# Minibinder variants against a Pseudomonadota tail fiber protein

The target is a tail fiber protein from Pseudomonadota: MALNTPFYPYATTNAAGSFSVQSAGYVQGVYQDEPAIRYSLASGTLSPNATGPIWGGMAISESIAPASNYDRTLGGTIVPATAVSNITGFSVFNNAYSMVGSPSSPVPLAGNAGASVAFFRLGCGIRIPVAMDPSLVSLDGSLITTQVSWDFNNQVLQPYDASTPTYSITSQTATFSNGVWTVVVVMAAASPVGGVGDLINISGATNSGTGGNSLVNGNQTVTAFIDNQHFSYQVVAPAGAIGTIAGTQVLNYGTGALPVKILDINAGNSMTVVYNPTTGAATWNRQGYAALIQI

The starting binder is: GEPVYNYFEERDGITYKVFELDDYHQLVVYRYGGRWYIEYWYVDDDDNIFVLEEMYLDGADDIDVDVEKEADHDFHVTVTDLS

Structure prediction before any mutation:
């Protein structure tokens, strides 16, 4: 049995002979910084509503801890972020946290609800390697304030996208039970909504009920999910607060500029994470593209 | 290539031969359970250890590990079975 290390190797071979190792690349989610900034390391727990696991170097959303969550955690509940407007920080790998690898999934994951997640919040000044789209090598020599965006599906830096994509809603239908409205959303086509716990933003809806339009617009949390066209959220409001929901309704997904600086780019020799959502496995790509970002 | 700075370190009753590749990278050699391990480590500023690659050799009574720096960030490793 090998020594107990908290992280699995990306490769294990039974060999004697000669080989080369290279030390020029980054390891995604393994931060490098001065001791004083490391006091900004925060912790939270994976939300039962998370649509997937957390690994190091992901954009994450932290919610305020539930009223019943006392002293056992130092932070709120964590999910993968879904839009720039709901990023609160970036996850990192840390041995003290409940991230677990295996031979078939060697990248450590926080995969179960309640698992501990290590992260840094935006604006703390920490420097973190993250994966990036290879096309970003063209930014070499640019100002560190050059705008970039985040690809939320692949959890990598991508070229700047100023677009504010919207996705048409066919209908919202509300049903009241015991002080809570369940609002069923039907999309006109496939949307980026991935599951329960997703933060979504709705605009353009009208509400004939006494509670007004704000109850069926704005930021909402998905509480039930059938597929990316059929899901629901809940609203706490009195009977009669929601009636017929109409209007030209959309989900808003602004990619915008990621609020980070790009300090360095490493092409093709970094260790980056490849996640397969079908199998749930996370593996290392040892020829990955990474950037050192300051958050 | 240039020789790489190395030393021995003990942890939990196991003796490690450590080659310092740079500020964050080490090659580490140890024996456990009759098997020789040659591991490539990233060690961050909080002493978190990431085993980036692991090689092993079964059935060897003794081994030699030579590490030489060929260029900045490039190292050549030779593992020899001395049994």
């Amino acid at each position: 049995m090998a020594l107990n290390t908290p992280f699995y190797p990306y490769a294990t071979t039974n060999a004697a002979g000669s080989f080369s190792v290279q030390s020029a690349g980054y390891v995604q989610g393994v931060y490098q910084d001065e001791p004083a900034i490391r006091y900004s390391l925060a912790s939270g727990t994976l939300s039962p509503n998370a649509t997937g696991p957390i690994w190091g170097g992901m954009a994450i959303s932290e919610s305020i801890a539930p009223a019943s969550n006392y002293d056992r955690t130092l932070g709120g509940t964590i999910v993968p972020a879904t839009a720039v407007s709901n990023i609160t920080g970036f996850s990192v790998f840390n041995n003290a946290y409940s991230m677990v690898g295996s031979p078939s999934s060697p990248v450590p994951l926080a995969g179960n609800a309640g698992a501990s997640v290590a992260f840094f919040r935006l604006g703390c000044g920490i420097r973190i390697p993250v994966a990036m789209d290879p096309s970003l090598v063209s930014l070499d020599g640019s100002l560190i304030t050059t705008q970039v965006s985040w690809d939320f599906n692949n959890q990598v830096l991508q070229p700047y996208d100023a677009s504010t994509p919207t996705y048409s809603i066919t209908s919202q239908t509300a049903t009241f039970s015991n002080g809570v409205w369940t609002v069923v959303v039907v999309m006109a086509a496939a949307s980026p909504v991935g599951g329960v716990g997703d933060l979504i933003n709705i605009s353009g809806a009208t509400n004939s009920g006494t509670g007004g339009n704000s109850l069926v617009n704005g930021n909402q949390t998905v509480t039930a999910f059938i597929d990316n066209q059929h899901f629901s959220y809940q609203v706490v409001a009195p009977a009669g607060a929601i009636g017929t929901i109409a209007g030209t309704q959309v989900l808003n997904y602004g990619t915008g500029a990621l609020p980070v600086k790009i300090l360095d780019i490493n092409a093709g020799n970094s260790m980056t994470v490849v996640y397969n959502p079908t199998t749930g496995a996370a593996t290392w790509n040892r020829q990955g593209y990474a950037a050192l970002i300051q958050i | 290539g240039e020789p790489v700075y190395n030393y021995f370190e003990e942890r939990d009753g196991i003796t490690y031969k450590v080659f310092e590749l740079d500020d964050y990278h080490q090659l580490v050699v140890y024996r456990y359970g009759g098997r020789w391990y040659i591991e490539y480590w990233y060690v961050d500023d909080d002493d978190n250890i990431f085993v980036l690659e692991e090689m092993y050799l079964d059935g060897a009574d003794d081994i030699d590990v030579d590490v030489e720096k060929e260029a900045d960030h490039d190292f050549h490793v030779t593992v020899t079975d001395l049994s």

All structures and outcomes here are computed predictions, and no binding has been measured.

## Trial 1: Tyr37→His, Phe50→Tyr, Val51→Leu

The binder's Tyr37 touches target Ala2, Phe50 sits against target Phe7, Val30 and Phe93, and Val51 meets target Thr5 and Pro9. How do three similar side chains fare in their place?

The variant ranks far lower than the start, which remains the parent sequence. No reliable complex is predicted, so contacts cannot explain the drop. A hydroxyl may be unwelcome in the nonpolar patch around Phe50.

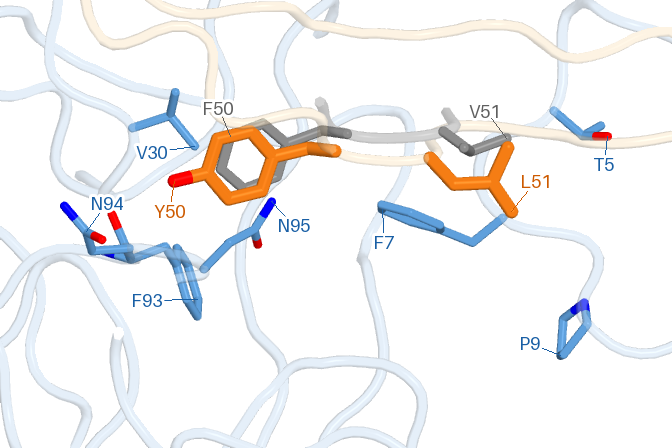
Phe50→Tyr and Val51→Leu near target Phe7, Pro9, Val30 and Phe93, with old side chains gray, new ones orange and target residues blue. Each close-up shows one of several predicted models, with close polar atoms joined by dashes; the description keeps to bonds found in a majority of the models.

## Trial 2: Met55→Phe, Tyr56→Trp, Val77→Leu

Binder Met55 and Val77 both touch target Phe19, while Tyr56 lies along target Thr12 to Asn14. What happens when all three strand residues grow?

The design ranks far lower, and the parent sequence stays. Crowding is conceivable, but the binder's placement is too uncertain to single out an edit.

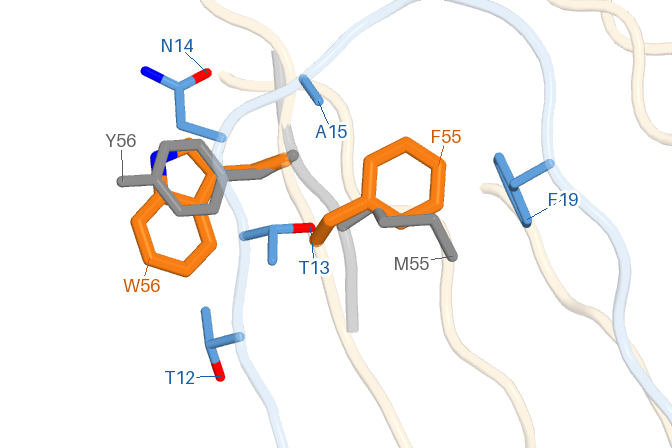
Tyr56→Trp and Met55→Phe, overlaid on the parent's pose, beside target Thr12 to Ala15 and Phe19.

## Trial 3: Asp45→Glu, Glu54→Asn, His73→Arg

The backbone of binder Asp45 hydrogen-bonds to target Arg38. Glu54 touches target Pro9 and pairs with the backbone of Ala11 and Thr13, and His73 meets target Ser23 and Ala24. Are these polar residues interchangeable with others?

This set ranks far lower and is dropped. With no dependable pose, the cause remains open.

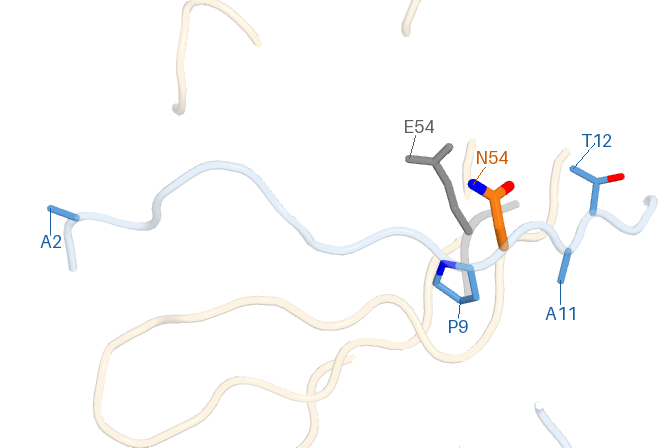
Glu54→Asn beside target Pro9, Ala11 and Thr12.

## Trial 4: Phe50→Arg, Tyr56→Gln, Val77→Ala

Binder Phe50 covers the target's Phe7 patch, Tyr56 follows its Thr13 loop, and Val77 meets its Phe19. What comes of trading both rings for polar chains and trimming the valine?

The result ranks far below the parent sequence, which is kept. The prediction settles on no clear complex, plausibly because so much nonpolar surface is removed.

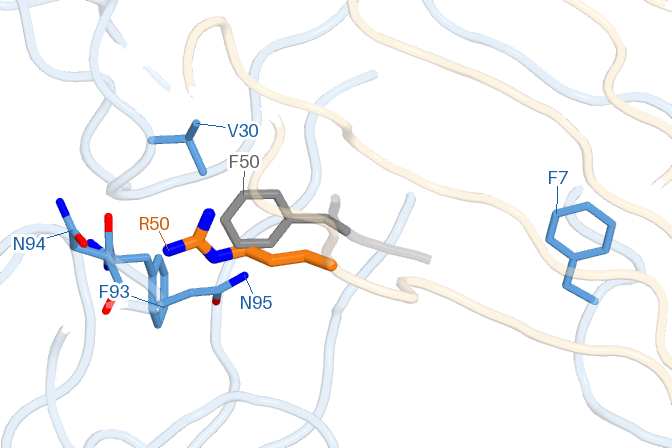
Phe50→Arg among target Phe7, Val30 and Phe93.

## Trial 5: His25→Lys, Leu57→Trp, Phe75→Tyr

On separate binder strands, His25 touches target Ser23, Leu57 touches target Ala16, and Phe75 rests against target Val21 while pairing with its backbone. How do a lysine and two aromatic replacements compare?

They rank far higher, and all three edits enter the parent sequence. In a shifted pose, Lys25 hydrogen-bonds to the backbone of target Ser23 and Gly25. Trp57 lies against target Asn14 and bonds to the Ala15 backbone, while Tyr75 keeps the backbone pairing. The added bonds to target loops may outweigh a few contacts lost elsewhere, though no edit is tested alone.

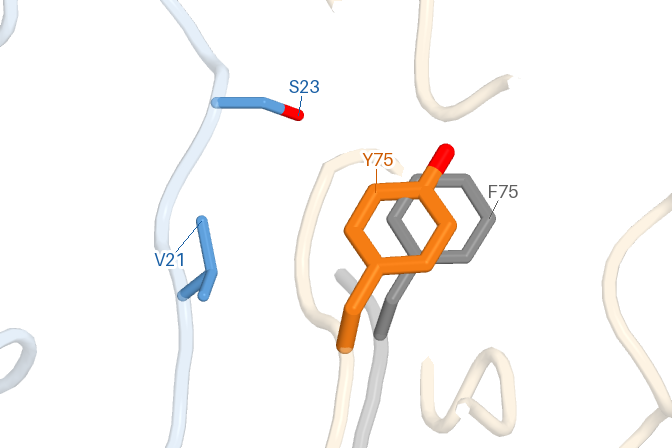
Phe75→Tyr beside target Val21 and Ser23.

## Trial 6: Lys25→Glu, Tyr42→Phe, Asp44→Thr

Binder Lys25 bonds to target Ser23 and Gly25, Tyr42 touches target Val27 and Val30 and bonds to Gln32, and Asp44 grazes target Tyr31. Do their charges and hydroxyl matter?

Together the edits rank far lower and are discarded. Glu25 bonds to target Ser23 and Ala24 but misses Gly25, Phe42 loses the bond to target Gln32, and Thr44 only brushes target Val30. Binder Asp46 also loses its salt bridge to target Arg38. These polar losses probably add up.

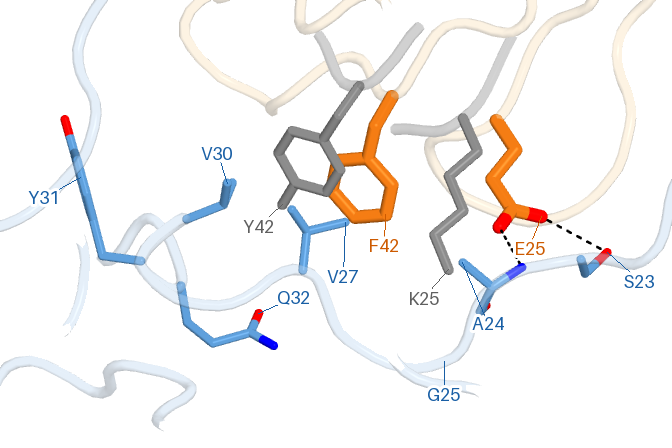
Tyr42→Phe and Lys25→Glu with target Ser23, Gly25, Val30 and Gln32.

## Trial 7: Met55→Trp, Trp57→Tyr, Val79→Arg

Binder Met55 touches target Phe19, Trp57 engages target Asn14 and Ala15, and Val79 pairs with the backbone of target Gly17. What follows from moving the tryptophan along its strand and adding an arginine?

The variant ranks far higher and becomes the parent sequence. The pose shifts, and Trp55 spans target Thr13, Ala15, Phe19 and Val21, while binder Tyr56 regains a backbone bond to Thr13. Tyr57 makes only glancing contact, and Arg79 keeps the backbone pairing. The broad indole, bridging a target loop and strand, is the likeliest contributor, although it is not isolated.

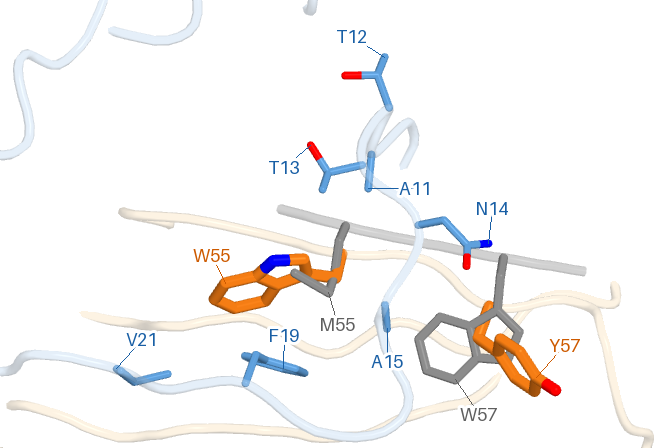
Met55→Trp and Trp57→Tyr with target Thr13, Asn14, Ala15, Phe19 and Val21.

## Trial 8: Tyr40→Gln, Asn48→Gln, Glu53→Tyr

Binder Tyr40 contacts target Val21 and Ser23, Asn48 meets target Asn94 and Asn95, and Glu53 has no consistent partner. Where do two glutamines and a tyrosine leave the design?

It ranks about level, so the parent sequence is unchanged. Gln40 bonds to the backbone of target Gln22, Gln48 preserves the asparagine's contacts, and Tyr53 reaches target Arg286. The new interactions may offset the lost ring.

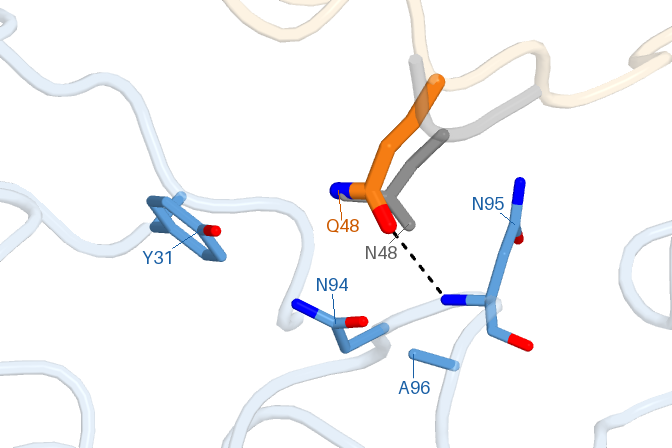
Asn48→Gln beside target Asn94, Asn95 and Ala96.

## Trial 9: Asp22→Asn, Phe50→Glu, Val51→Leu

Binder Asp22 bonds to target Ser23, Phe50 covers target Phe7, Val30 and Phe93, and Val51 skims that same Phe7. What if an acid leaves position 22 and appears at 50, beside a leucine?

The ranking falls far lower, and nothing is carried forward. The binder shifts, Glu50 retains only target Phe93, and Asn22 and Leu51 merely graze target Ser23 and Trp284, respectively. A carboxylate likely pays heavily for shedding water against this nonpolar patch.

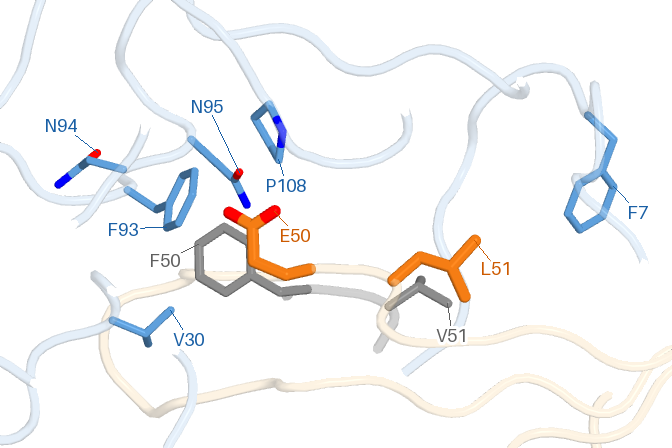
Phe50→Glu and Val51→Leu near target Phe7, Val30 and Phe93.

## Trial 10: Tyr40→Leu, Trp55→Tyr, Arg79→Val

Binder Tyr40 and Trp55 share target Val21 among their contacts, and Arg79 pairs with target Gly17. Can smaller side chains do the same work?

They rank lower, and the parent sequence stands. Leu40 keeps target Val21 but loses Ser23, while Tyr55 keeps target Thr13, Ala15 and Phe19 but loses Val21. Val79 pairs as before, which suggests that reduced reach at 40 or 55 is responsible.

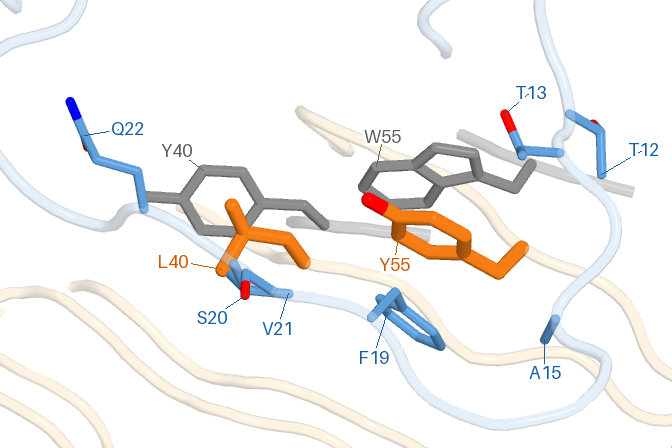
Trp55→Tyr and Tyr40→Leu with target Thr13, Ala15, Phe19 and Val21.

## Trial 11: Lys25→Asn, Tyr32→Trp, His73→Leu

Binder Lys25 and His73 flank the target loop from Ser23 to Gly25, and Tyr32 touches target Ala2. How do an amide, a larger ring and a nonpolar loop residue fare?

This combination ranks far lower and is set aside. Asn25 bonds to the target backbone at Ala24 instead of Ser23 and Gly25. Leu73 keeps target Ser23 but loses Ala24, and Trp32 finds no lasting contact. Asparagine may be too short to replace lysine, though any of these losses could matter.

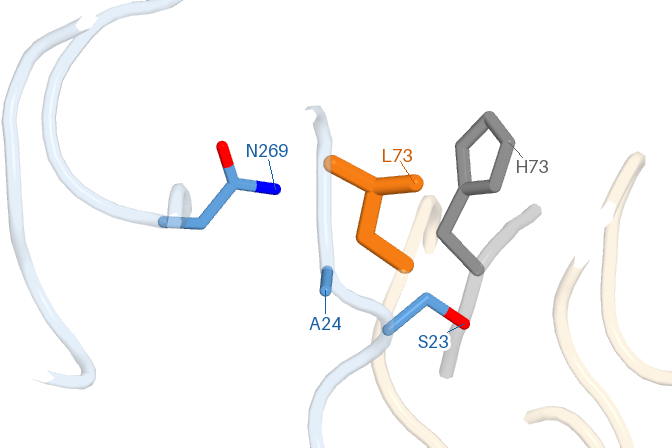
His73→Leu beside target Ser23, Ala24 and Asn269.

## Trial 12: Arg35→Lys, Phe50→Arg, Tyr57→Met

Binder Arg35 has no regular target contact, Phe50 occupies the nonpolar patch, and Tyr57 brushes target Asn14 and Ala15. What do three flexible replacements do to the present parent sequence?

The variant ranks far lower and is not kept. Arg50 touches target Phe7 and Val30 and bonds to the Tyr31 backbone, but misses Phe93. The salt bridge to target Arg38 also disappears. Lys35 and Met57 remain peripheral, so charge at position 50 is the leading suspect.

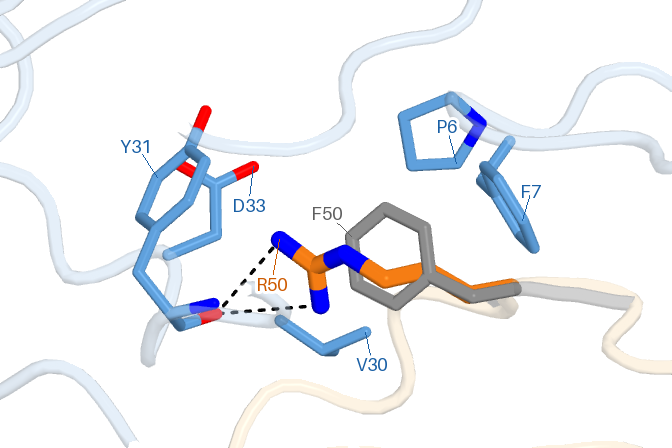
Phe50→Arg, with the parent binder overlaid on the new pose, near target Phe7, Val30 and Tyr31.

## Trial 13: Asp12→Arg, Tyr32→Met, Leu52→Ile

In a binder loop, Asp12 lacks a stable partner, whereas Tyr32 touches target Ala2 and Leu52 lies against target Val27 and Met271. What is the effect of a charge reversal with two nonpolar replacements?

The design ranks far lower, leaving the parent sequence in place. Arg12 reaches target Met1, Met32 loses target Ala2, and Ile52 keeps both of leucine's partners. These modest changes do not readily explain so large a drop.

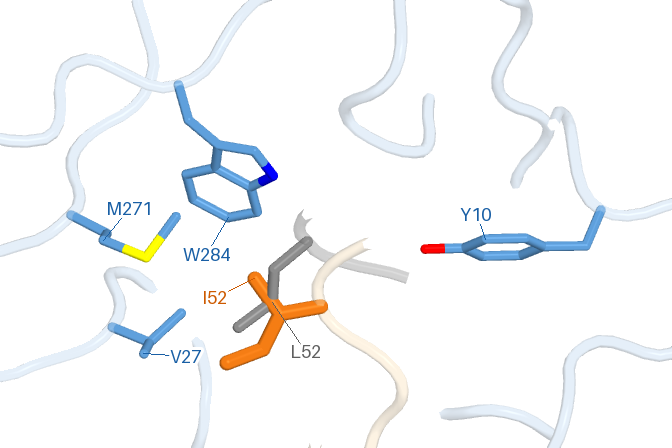
Leu52→Ile among target Tyr10, Val27, Met271 and Trp284.

## Trial 14: Tyr40→Leu, Ile49→Tyr, Glu53→Arg

Binder Tyr40 meets target Val21 and Ser23, the Ile49 backbone bonds to target Asn95, and Glu53 is largely free. What happens with a ring at 49 instead of 40, and a positive charge at 53?

The variant ranks lower and is passed over. Tyr49 touches target Leu3 and Thr5, moving its backbone bond to the latter, and Arg53 grazes target Arg286. Leu40 again loses target Ser23. Unlike tyrosine or glutamine, its side chain cannot hydrogen-bond, which may contribute.

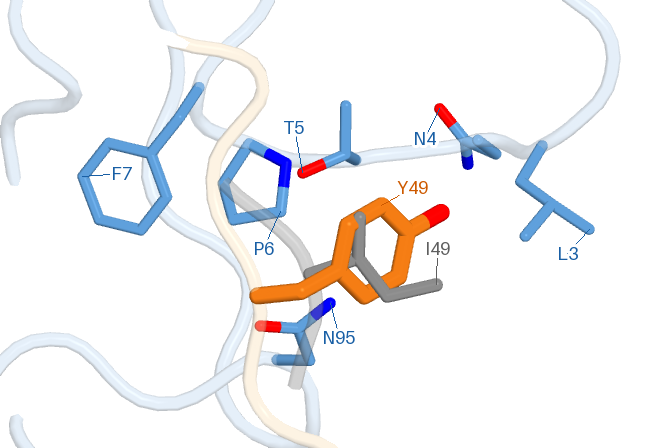
Ile49→Tyr near target Leu3, Thr5 and Asn95.

## Trial 15: Asp12→Thr, Phe50→Ile, Glu53→Pro

Neither Asp12 nor Glu53 of the binder holds the target consistently, while Phe50 meets target Phe7, Val30 and Phe93. Can isoleucine serve there as both acids are replaced?

The trio ranks far lower, yields no trustworthy pose and is dropped. Isoleucine may cover the patch poorly, but proline, which lacks a backbone NH, could also disrupt the strand carrying Leu52 and Trp55.

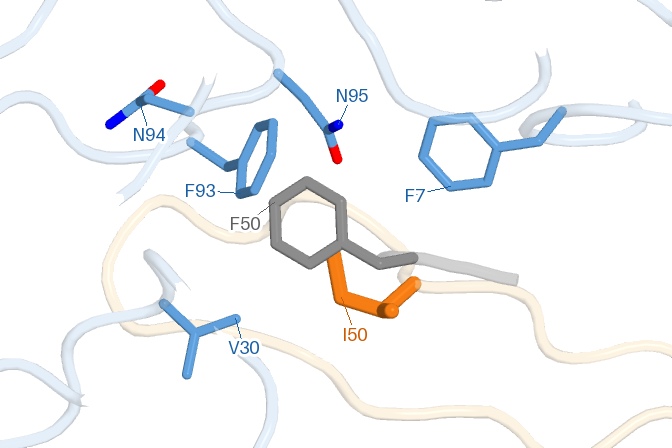
Phe50→Ile, overlaid on the parent's pose, among target Phe7, Val30 and Phe93.

## Trial 16: Asn48→Glu, Phe50→Ser, His73→Gln

Binder Asn48 engages target Asn94 and Asn95, Phe50 fills the neighbouring patch, and His73 meets target Ser23 and Ala24. How does this polar set compare?

It ranks far lower, and the parent sequence is retained. Glu48 leaves the asparagines for target Pro6, Ser50 scarcely reaches target Pro6 and Phe7, and Gln73 keeps the backbone bond to target Ser23 and the Ala24 contact. Uncovering the nonpolar patch probably accounts for much of the loss.

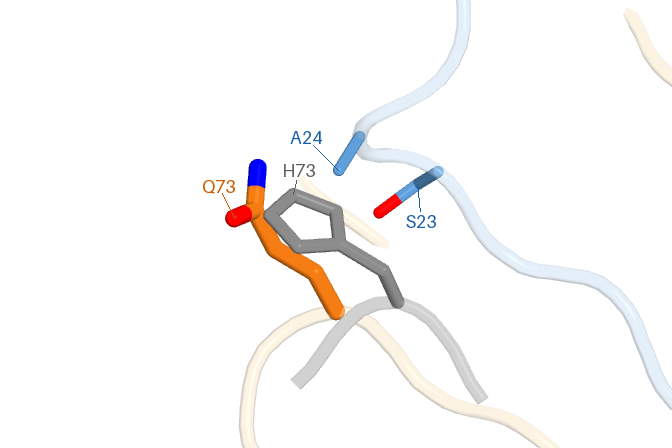
His73→Gln beside target Ser23 and Ala24.

## What the target wants from a binder

The highest-ranked design comes from trial 7 and carries His25→Lys, Met55→Trp, Leu57→Tyr, Phe75→Tyr and Val79→Arg. It ranks far higher than the start, with a confidently predicted interface.

Its sequence is: GEPVYNYFEERDGITYKVFELDDYKQLVVYRYGGRWYIEYWYVDDDDNIFVLEEWYYDGADDIDVDVEKEADHDYHVTRTDLS

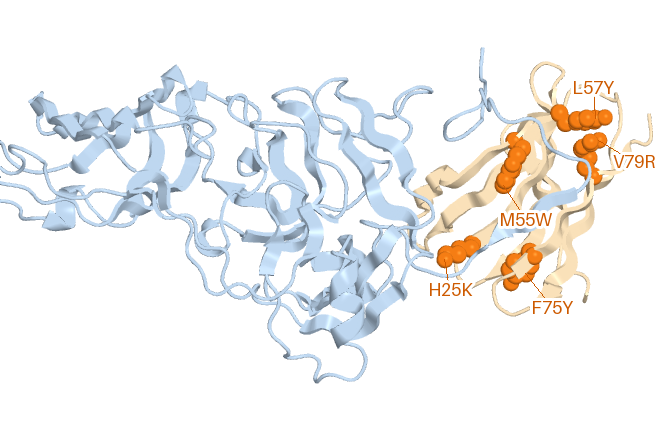
The final complex, with the target pale blue, the binder pale orange and side chains that differ from the start as orange spheres.

The predictions favor a binder that pairs backbone to backbone with the target: positions 73, 75, 77 and 79 run along target Ser23, Val21, Phe19 and Gly17, and Tyr56 pairs with target Thr13 and Ala15. Large nonpolar side chains complete the fit, with Phe50 against target Phe7, Val30 and Phe93, Leu52 against target Val27 and Met271, and Trp55 reaching from target Thr13 to Val21.

Around these, the favored design has a long hydrogen-bond donor, Lys25, joining His73 at the target's Ser23 loop. It also has an amide at 48 facing target Asn95, Asp46 opposite target Arg38, and tyrosines at 32 and 42.

The predictions disfavor replacing Phe50, as every variant with tyrosine, arginine, glutamate, isoleucine or serine there ranks far lower. They also weigh against shorter or acidic residues at 25, smaller rings at 55, leucine at 40 and proline within an interface strand. Because the edits always come in groups, each preference is an inference, best supported where it recurs across trials.